Client: The target is the pilus assembly protein PilZ from Desulfovibrio: MNSFEFSIGGEESARRAFRAQVPGLEVWVAEHDAAYSVKDVSATGLAVQTQGKPFKEGQSVHLDMMISKRLFISQLPCKVVRVLASGVVAFDFLELDRRQEARLDKLVLEVQKRSIAKKRTGLEED

The starting binder is: SIEELLRLFREALRAAKKQGGIKAMQDTYFAFYKLVRKSGYSDEERQRIMDGANEIFDEVPAQ

Modelled complex:
Amino acid sequence: MNSFEFSIGGEESARRAFRAQVPGLEVWVAEHDAAYSVKDVSATGLAVQTQGKPFKEGQSVHLDMMISKRLFISQLPCKVVRVLASGVVAFDFLELDRRQEARLDKLVLEVQKRSIAKKRTGLEED
Amino acid sequence: SIEELLRLFREALRAAKKQGGIKAMQDTYFAFYKLVRKSGYSDEERQRIMDGANEIFDEVPAQ
């Protein structure tokens, strides 16, 4: 256990909790031969919109993250942590490899930076 | 080689466009991804291949 507790810092905690909305972000699931729109993504998980209850709470799956119909991060190990009546399904990431983590962190950080810049300059971007 | 694999993908994508436009191109991309996923390439090599495939997809005019 790290006695310094880096994760207690407000800025780092807020950064990890930031939920990015990325246009054109989907996850493809090979077993379903289907893609689901991602409502938001963070450093620790993502939420998708589904129909017909394709996921069950506690289920482990690998998700292929796609941006604008192109593979961005393959085989993200995830666990279903909540299935809402609306069809929204929340996933927590399991153990990511270094490349997956780096790409995910870059995406989330870039969206977060654009959100802050838009707020300061008045520019709107998706 | 990775370069030759990507050249073959480009040719397949162009042929798919002629045959069935965007839908055929997307089917070709997914078939290619599935093939690369099952390959003996390392994780790094598979990622480089798919990065290249994404660039090629953007280059081939859909129309």
């Amino acid at each position: 256990m790290n006695s310094f507790e880096f994760s207690i810092g407000g800025e780092e905690s807020a950064r990890r909790a930031f939920r990015a909305q990325v246009p054109g972000l989907e996850v493809w699931v090979a077993e379903h031969d289907a893609a689901y729109s991602v409502k938001d993504v963070s450093a620790t998980g993502l939420a998708v919109q589904t129909q017909g209850k394709p996921f069950k709470e506690g289920q482990s799956v690998h998700l292929d993250m796609m941006i604008s119909k192109r593979l961005f991060i393959s085989q993200l190990p995830c666990k279903v942590v909540r299935v809402l009546a609306s069809g929204v399904v929340a996933f927590d990431f399991l153990e990511l490899d270094r490349r997956q983590e780096a790409r995910l962190d870059k995406l989330v950080l870039e969206v977060q930076k654009r959100s802050i810049a838009k707020k300061r300059t008045g520019l709107e971007e998706d | 080689s990775i370069e030759e694999l990507l050249r073959l993908f480009r040719e397949a994508l162009r042929a798919a466009k002629k045959q069935g436009g965007i839908k055929a191109m997307q089917d070709t991309y997914f078939a290619f991804y599935k093939l690369v996923r099952k390959s003996g390439y390392s994780d790094e090599e598979r990622q480089r291949i798919m990065d290249g495939a994404n660039e090629i997809f953007d280059e081939v005019p859909a129309q």

Consultant: All the structures and binding effects we discuss are computed predictions, not measurements.

Client: How does D43Q/Q47E in the binder change binding?

Consultant: It boosts predicted binding. Both positions lie on the binder's third helix. Q47 rests against the target's R99, and E47 adds a salt bridge to that contact, despite the like charge of target D97 nearby. D43 has no steady partner, while Q43 grazes target S74 and Q75. The new charge pair is a plausible cause, though the edits come together. This mutant becomes the incumbent, the design to beat.

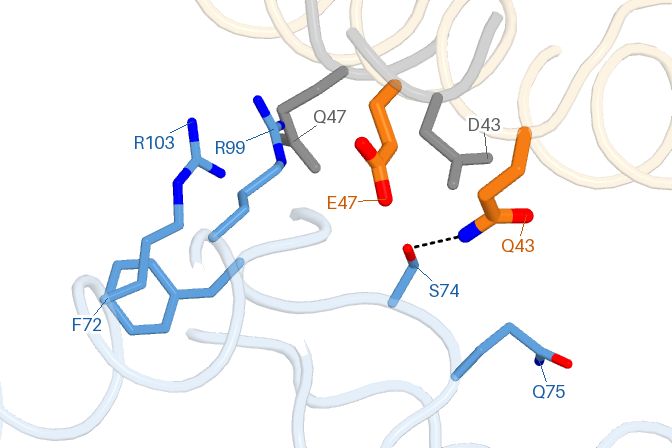
Q47E and D43Q near target S74, Q75, R99 and R103, with old side chains gray, new ones orange and target residues blue. The close-ups each come from a single predicted structure, whose polar contacts are dashed; the text goes by what most predictions agree on, which may be fewer bonds.

Client: In which direction does R37K/D51S push binding?

Consultant: Sharply downward in the prediction, with no reliable bound structure. In the incumbent, R37 on helix two touches target A30 and forms a salt bridge with target D64, while D51 on helix three pairs with target R99 and R103. Lysine keeps the charge but has less reach, and serine drops its charge entirely, so both pairings may suffer. Neither edit stays.

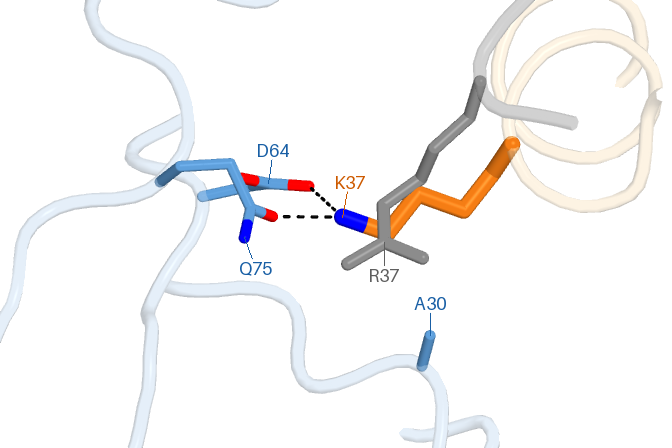
R37K with target A30, D64 and Q75.

Client: Is E11T likely to make the binder stickier?

Consultant: No, binding is likely unchanged. Position 11 is on the first helix, and neither side chain makes lasting contact with the target. The incumbent keeps E11.

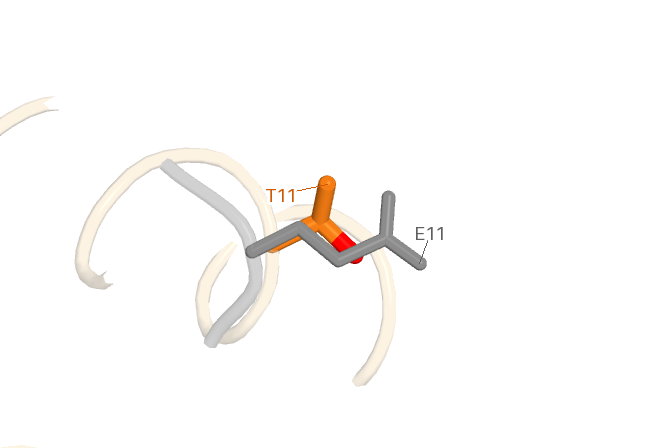
E11T, with no target residue close enough to draw.

Client: Does F30L leave binding unchanged?

Consultant: Yes, about unchanged in the model. F30 on helix two lies against target W28 and M66, and the smaller leucine loses those contacts. That suggests this ring contributes little by itself. With nothing gained, F30 stays.

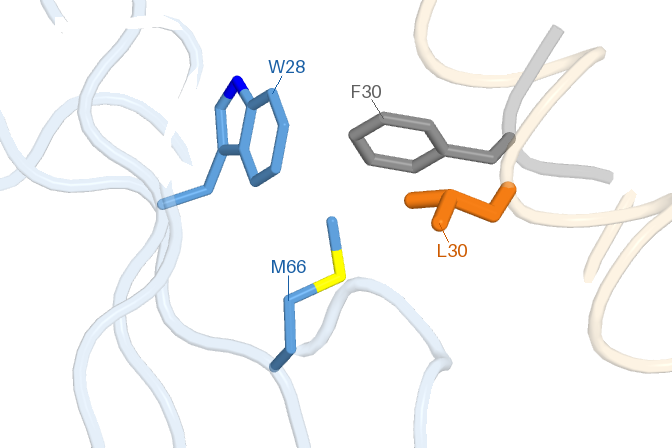
F30L with target W28 and M66.

Client: Would you rate K34R/D58N positive, negative or null for affinity?

Consultant: Negative, by the prediction. On helix two, R34 retains K34's salt bridge to target D33 but loses its contact with target W28. On helix three, D58's salt bridge to target R70 becomes a hydrogen bond from neutral asparagine. Either the lost packing or the lost charge could be responsible, and both edits are dropped.

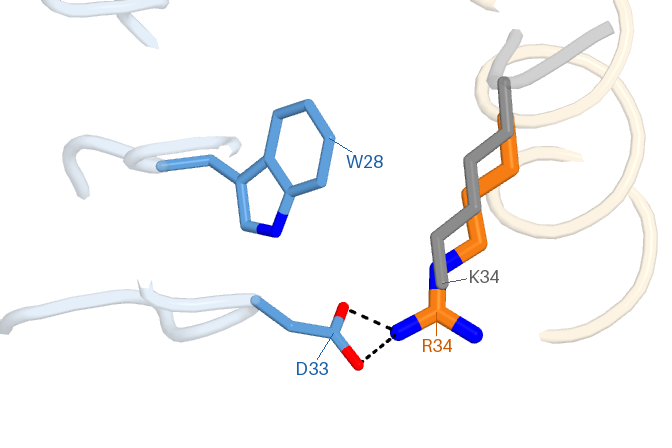
K34R with target W28 and D33.

Client: What does F30Y/E47A do to binding?

Consultant: It severely erodes predicted binding, and the model cannot place the binder with confidence. Alanine cannot reproduce E47's salt bridge to target R99. Tyrosine adds a polar hydroxyl to the ring that meets target W28 and M66, where it may fit poorly. Their shares of the damage are unknown, and the incumbent stands.

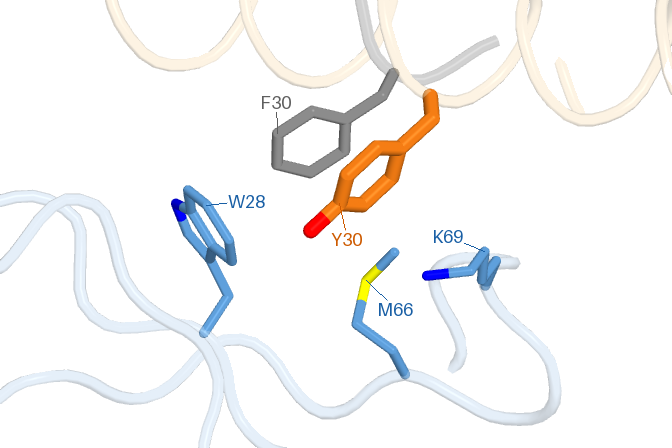
F30Y with target W28, M66 and K69.

Client: Which way does Y29M/Y33K move binding?

Consultant: Far downward, as modelled, leaving no trustworthy pose. Both tyrosines are on helix two. Y29 leans on target R70 and hydrogen-bonds to the backbone of target L71. Y33 nestles among target W28, D64, M66 and L71, hydrogen-bonding to D64. Flexible methionine and charged lysine probably cannot replace rings that both fill space and anchor a hydroxyl. The tyrosines stay.

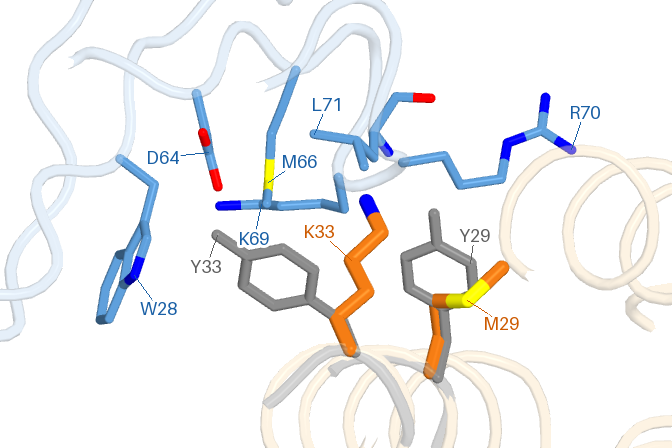
Y33K and Y29M laid onto the earlier design's pose, with target W28, D64, M66, K69, R70 and L71.

Client: Is F57K likely to make the binder grip more tightly?

Consultant: No, a looser grip is predicted. F57 on helix three lies against target R70, whereas lysine finds no steady partner. An aromatic face suits arginine's flat, positive end, and another positive charge probably does not. Elsewhere, binder Q43 gains a hydrogen bond to target D97 and binder N54 meets target R70, but binder F30 loses target W28. The edit is dropped.

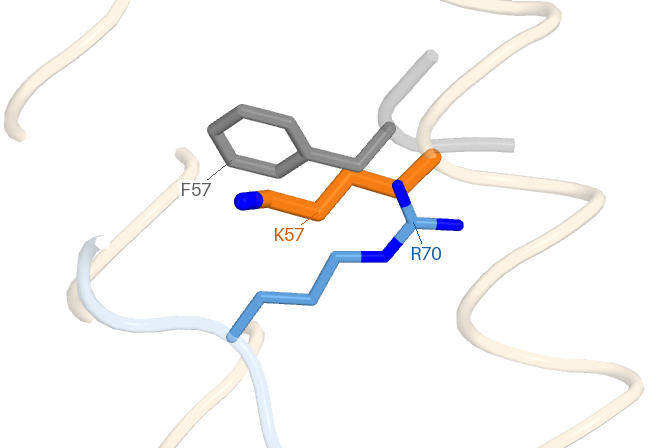
F57K with target R70.

Client: Does Y29F/F57L leave binding as it is?

Consultant: No, predicted binding drops steeply, and no dependable complex emerges. Phenylalanine lacks the hydroxyl Y29 can offer the backbone of target L71, and leucine removes the aromatic face beside target R70. Both positions touch that arginine, so these modest changes may compound each other. The incumbent remains.

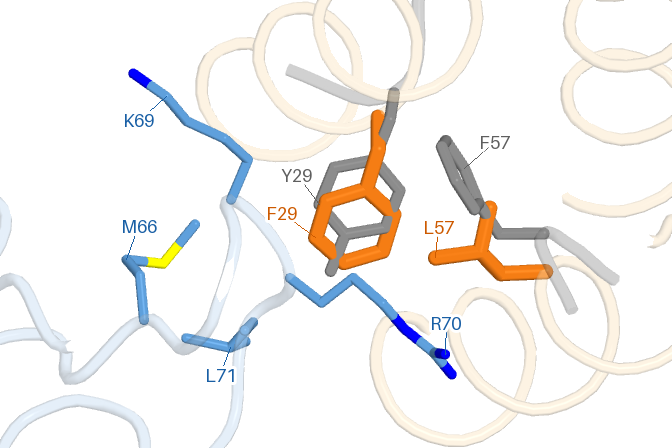
Y29F and F57L with target M66, K69, R70 and L71.

Client: How do you rate Y29L/E47L for affinity?

Consultant: Strongly negative, most likely, as the predicted placement is unreliable. Leucine can supply neither Y29's hydrogen bond to target L71 nor E47's salt bridge to target R99. Hydrophobic bulk seems a poor substitute for these polar links, though the pair cannot show which matters more. Neither edit is kept.

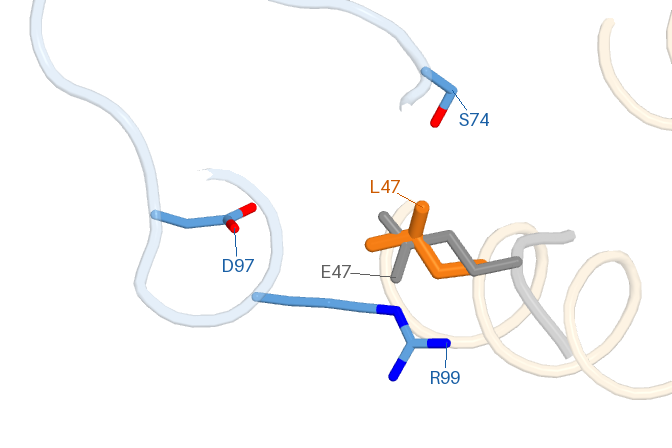
E47L with target S74, D97 and R99.

Client: Briefly, how does Q26E/F57W affect binding?

Consultant: It strengthens predicted binding. The partners stay the same: position 26 on helix two touches target K69, and position 57 touches target R70. Glutamate brings negative charge near the lysine, although no salt bridge appears, and tryptophan offers the arginine a broader face. Either could help, and both go forward in the new incumbent.

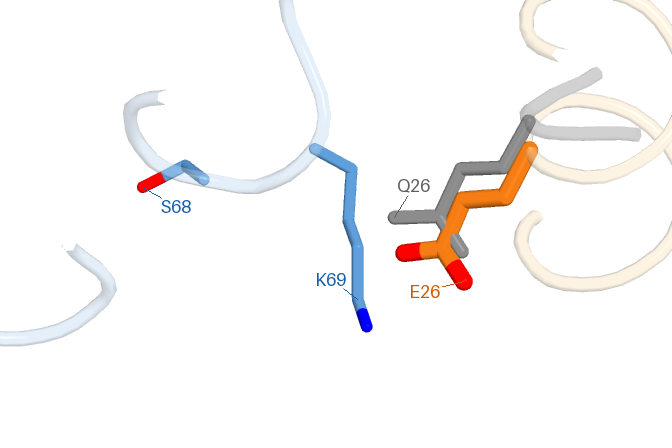
Q26E with target S68 and K69.

Client: In which direction does Q19L push binding?

Consultant: Nowhere much; the prediction stays put. This first-helix position has no regular contact with the target as glutamine or leucine, so the added hydrophobicity apparently has nothing to meet. Q19 stays.

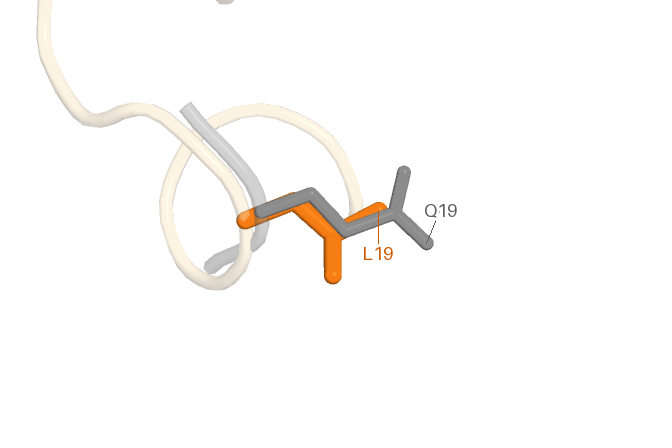
Q19L, with no target residue near enough to draw.

Client: Is R37I/Q43L likely to make the binder stickier?

Consultant: No, likely less sticky. Isoleucine gives up R37's salt bridge to target D64 and only brushes target A30. Leucine loses Q43's light contacts with target S74, Q75 and D97, and binder E47's hydrogen bond to target S74 also disappears. This polar stretch seems to prefer polar partners, so the incumbent holds.

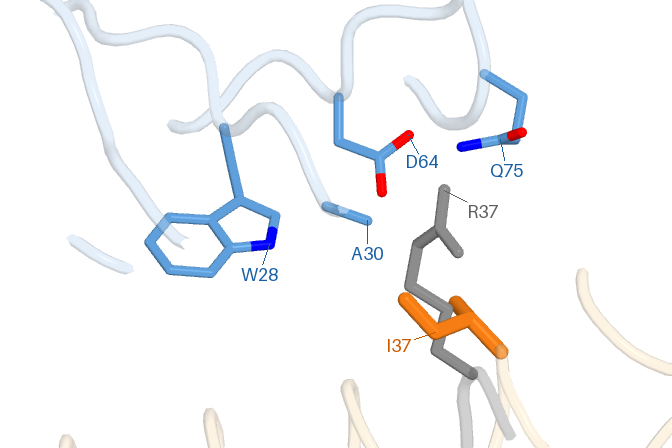
R37I with target W28, A30, D64 and Q75.

Client: Does P61A leave binding unchanged?

Consultant: No, predicted binding goes up. Neither residue steadily touches the target, so contacts do not explain it. Position 61 is at the end of helix three, and replacing proline with helix-friendly alanine may steady the stretch carrying W57. This mutant is now the incumbent.

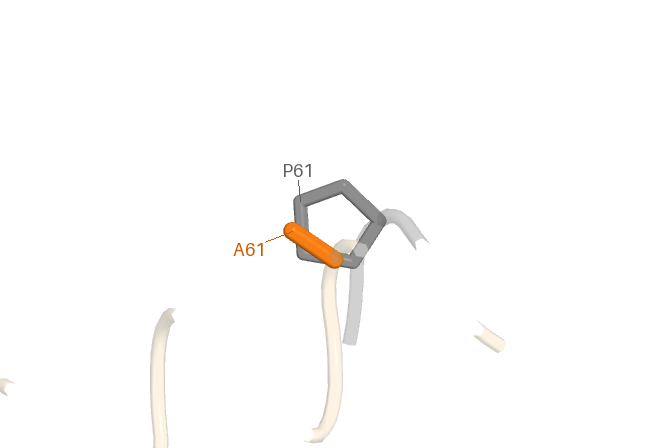
P61A, with no target residue within drawing range.

Client: Is E26Y/F30Y positive, negative or null for affinity?

Consultant: Very negative in the model, which settles on no convincing pose. A bulky, neutral ring replaces the glutamate beside target K69, and a hydroxyl joins the ring beside target W28. Both mutants containing F30Y fare badly, which casts suspicion on it, but each carries another edit. The incumbent is retained.

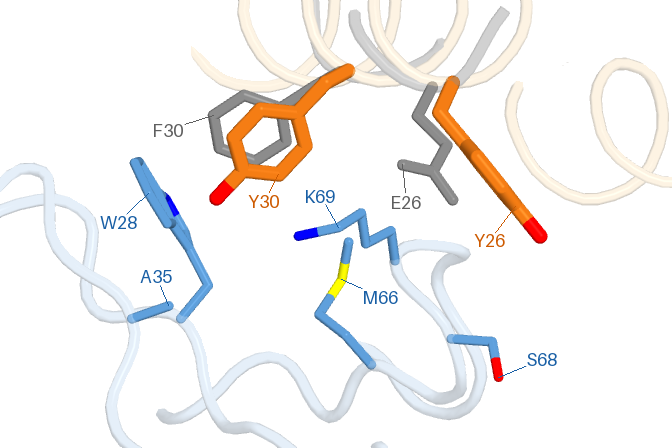
F30Y and E26Y with target W28, A35, M66, S68 and K69.

Client: How does E26W/Y33F change binding?

Consultant: It greatly erodes predicted binding. W26 still touches target K69, though without a negative charge. F33 keeps tyrosine's packing against target W28, D64, M66 and L71, but loses the hydrogen bond to D64. Other contacts also go: binder Y29 with target K69, binder R37 with target A30, and binder E47's hydrogen bond to target S74. The missing hydroxyl or the change at 26 may unsettle the wider interface. Both edits are discarded.

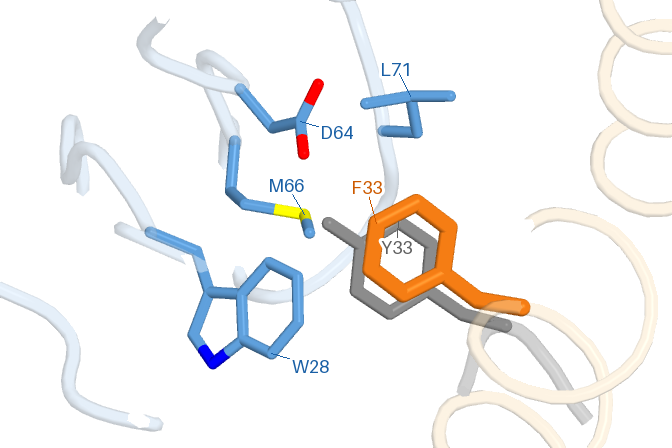
Y33F with target W28, D64, M66 and L71.

Client: Where does E26Q/W57F send binding?

Consultant: Downward, by the prediction. Restoring these starting residues leaves Q26 skimming target S68 instead of resting on target K69, and binder Y29 loses K69 too. F57 still meets target R70, with a smaller ring. This supports E26 and W57 as a pair without separating them, and both stay.

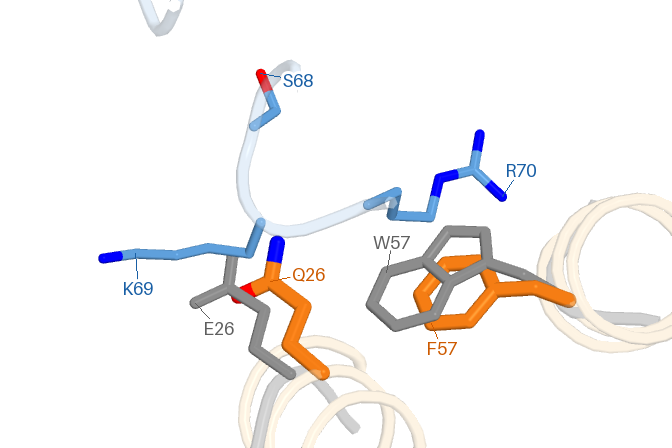
E26Q and W57F with target S68, K69 and R70.

Client: Is L35M/R48E likely to tighten binding?

Consultant: No, it is likely about the same. Position 35 on helix two and position 48 on helix three make no persistent target contact before or after, which may be why even a charge reversal passes quietly. The incumbent stays.

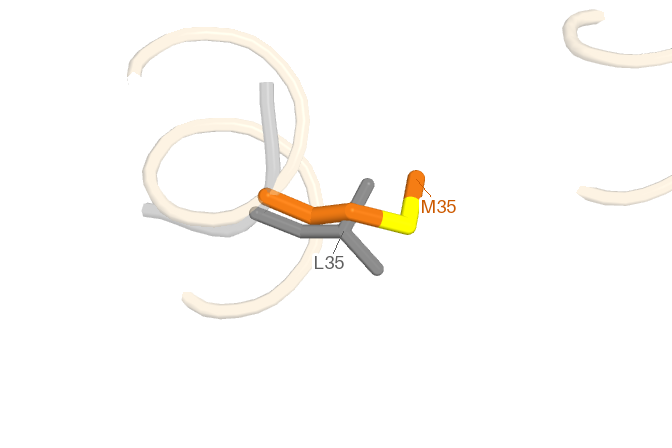
L35M, with no target residue close enough to show.

Client: Which design is best overall?

Consultant: The one carrying Q26E/D43Q/Q47E/F57W/P61A, predicted to bind far better than the start, with a confidently modelled interface: SIEELLRLFREALRAAKKQGGIKAMEDTYFAFYKLVRKSGYSQEERERIMDGANEIWDEVAAQ

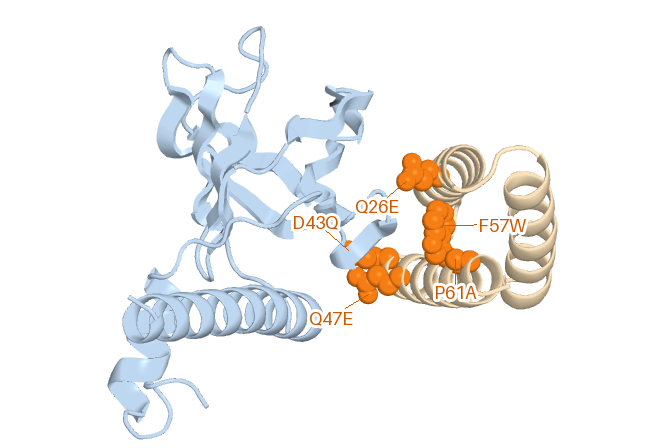
The final complex, with the target pale blue, the binder pale orange and side chains that differ from the start as orange spheres.

Client: What does this target want from a binder?

Consultant: The predictions favor an aromatic centre surrounded by matched charges, presented by helices two and three. Binder Y29 and Y33 supply both rings and hydrogen bonds, to the target's L71 backbone and D64 respectively. Binder M50 and N54 also engage target L71, though neither is varied here. An aromatic residue at 57, preferably tryptophan alongside glutamate at 26, suits the target's K69 and R70.

Around that centre, the models favor binder K34 facing target D33, binder R37 facing target D64, and acidic residues at 47 and 51 facing the target's R99 and R103 patch. Binder Q43 sits against target Q75, and alanine is preferred to proline at 61. Positions 11, 19, 35 and 48 tolerate the changes tried, as does 30 with leucine.

The predictions argue against lysine at 57. With less certainty, because the edits come in pairs, they also argue against replacing either central tyrosine, putting large rings at 26 or tyrosine at 30, and neutralizing the charges at 37, 47, 51 or 58.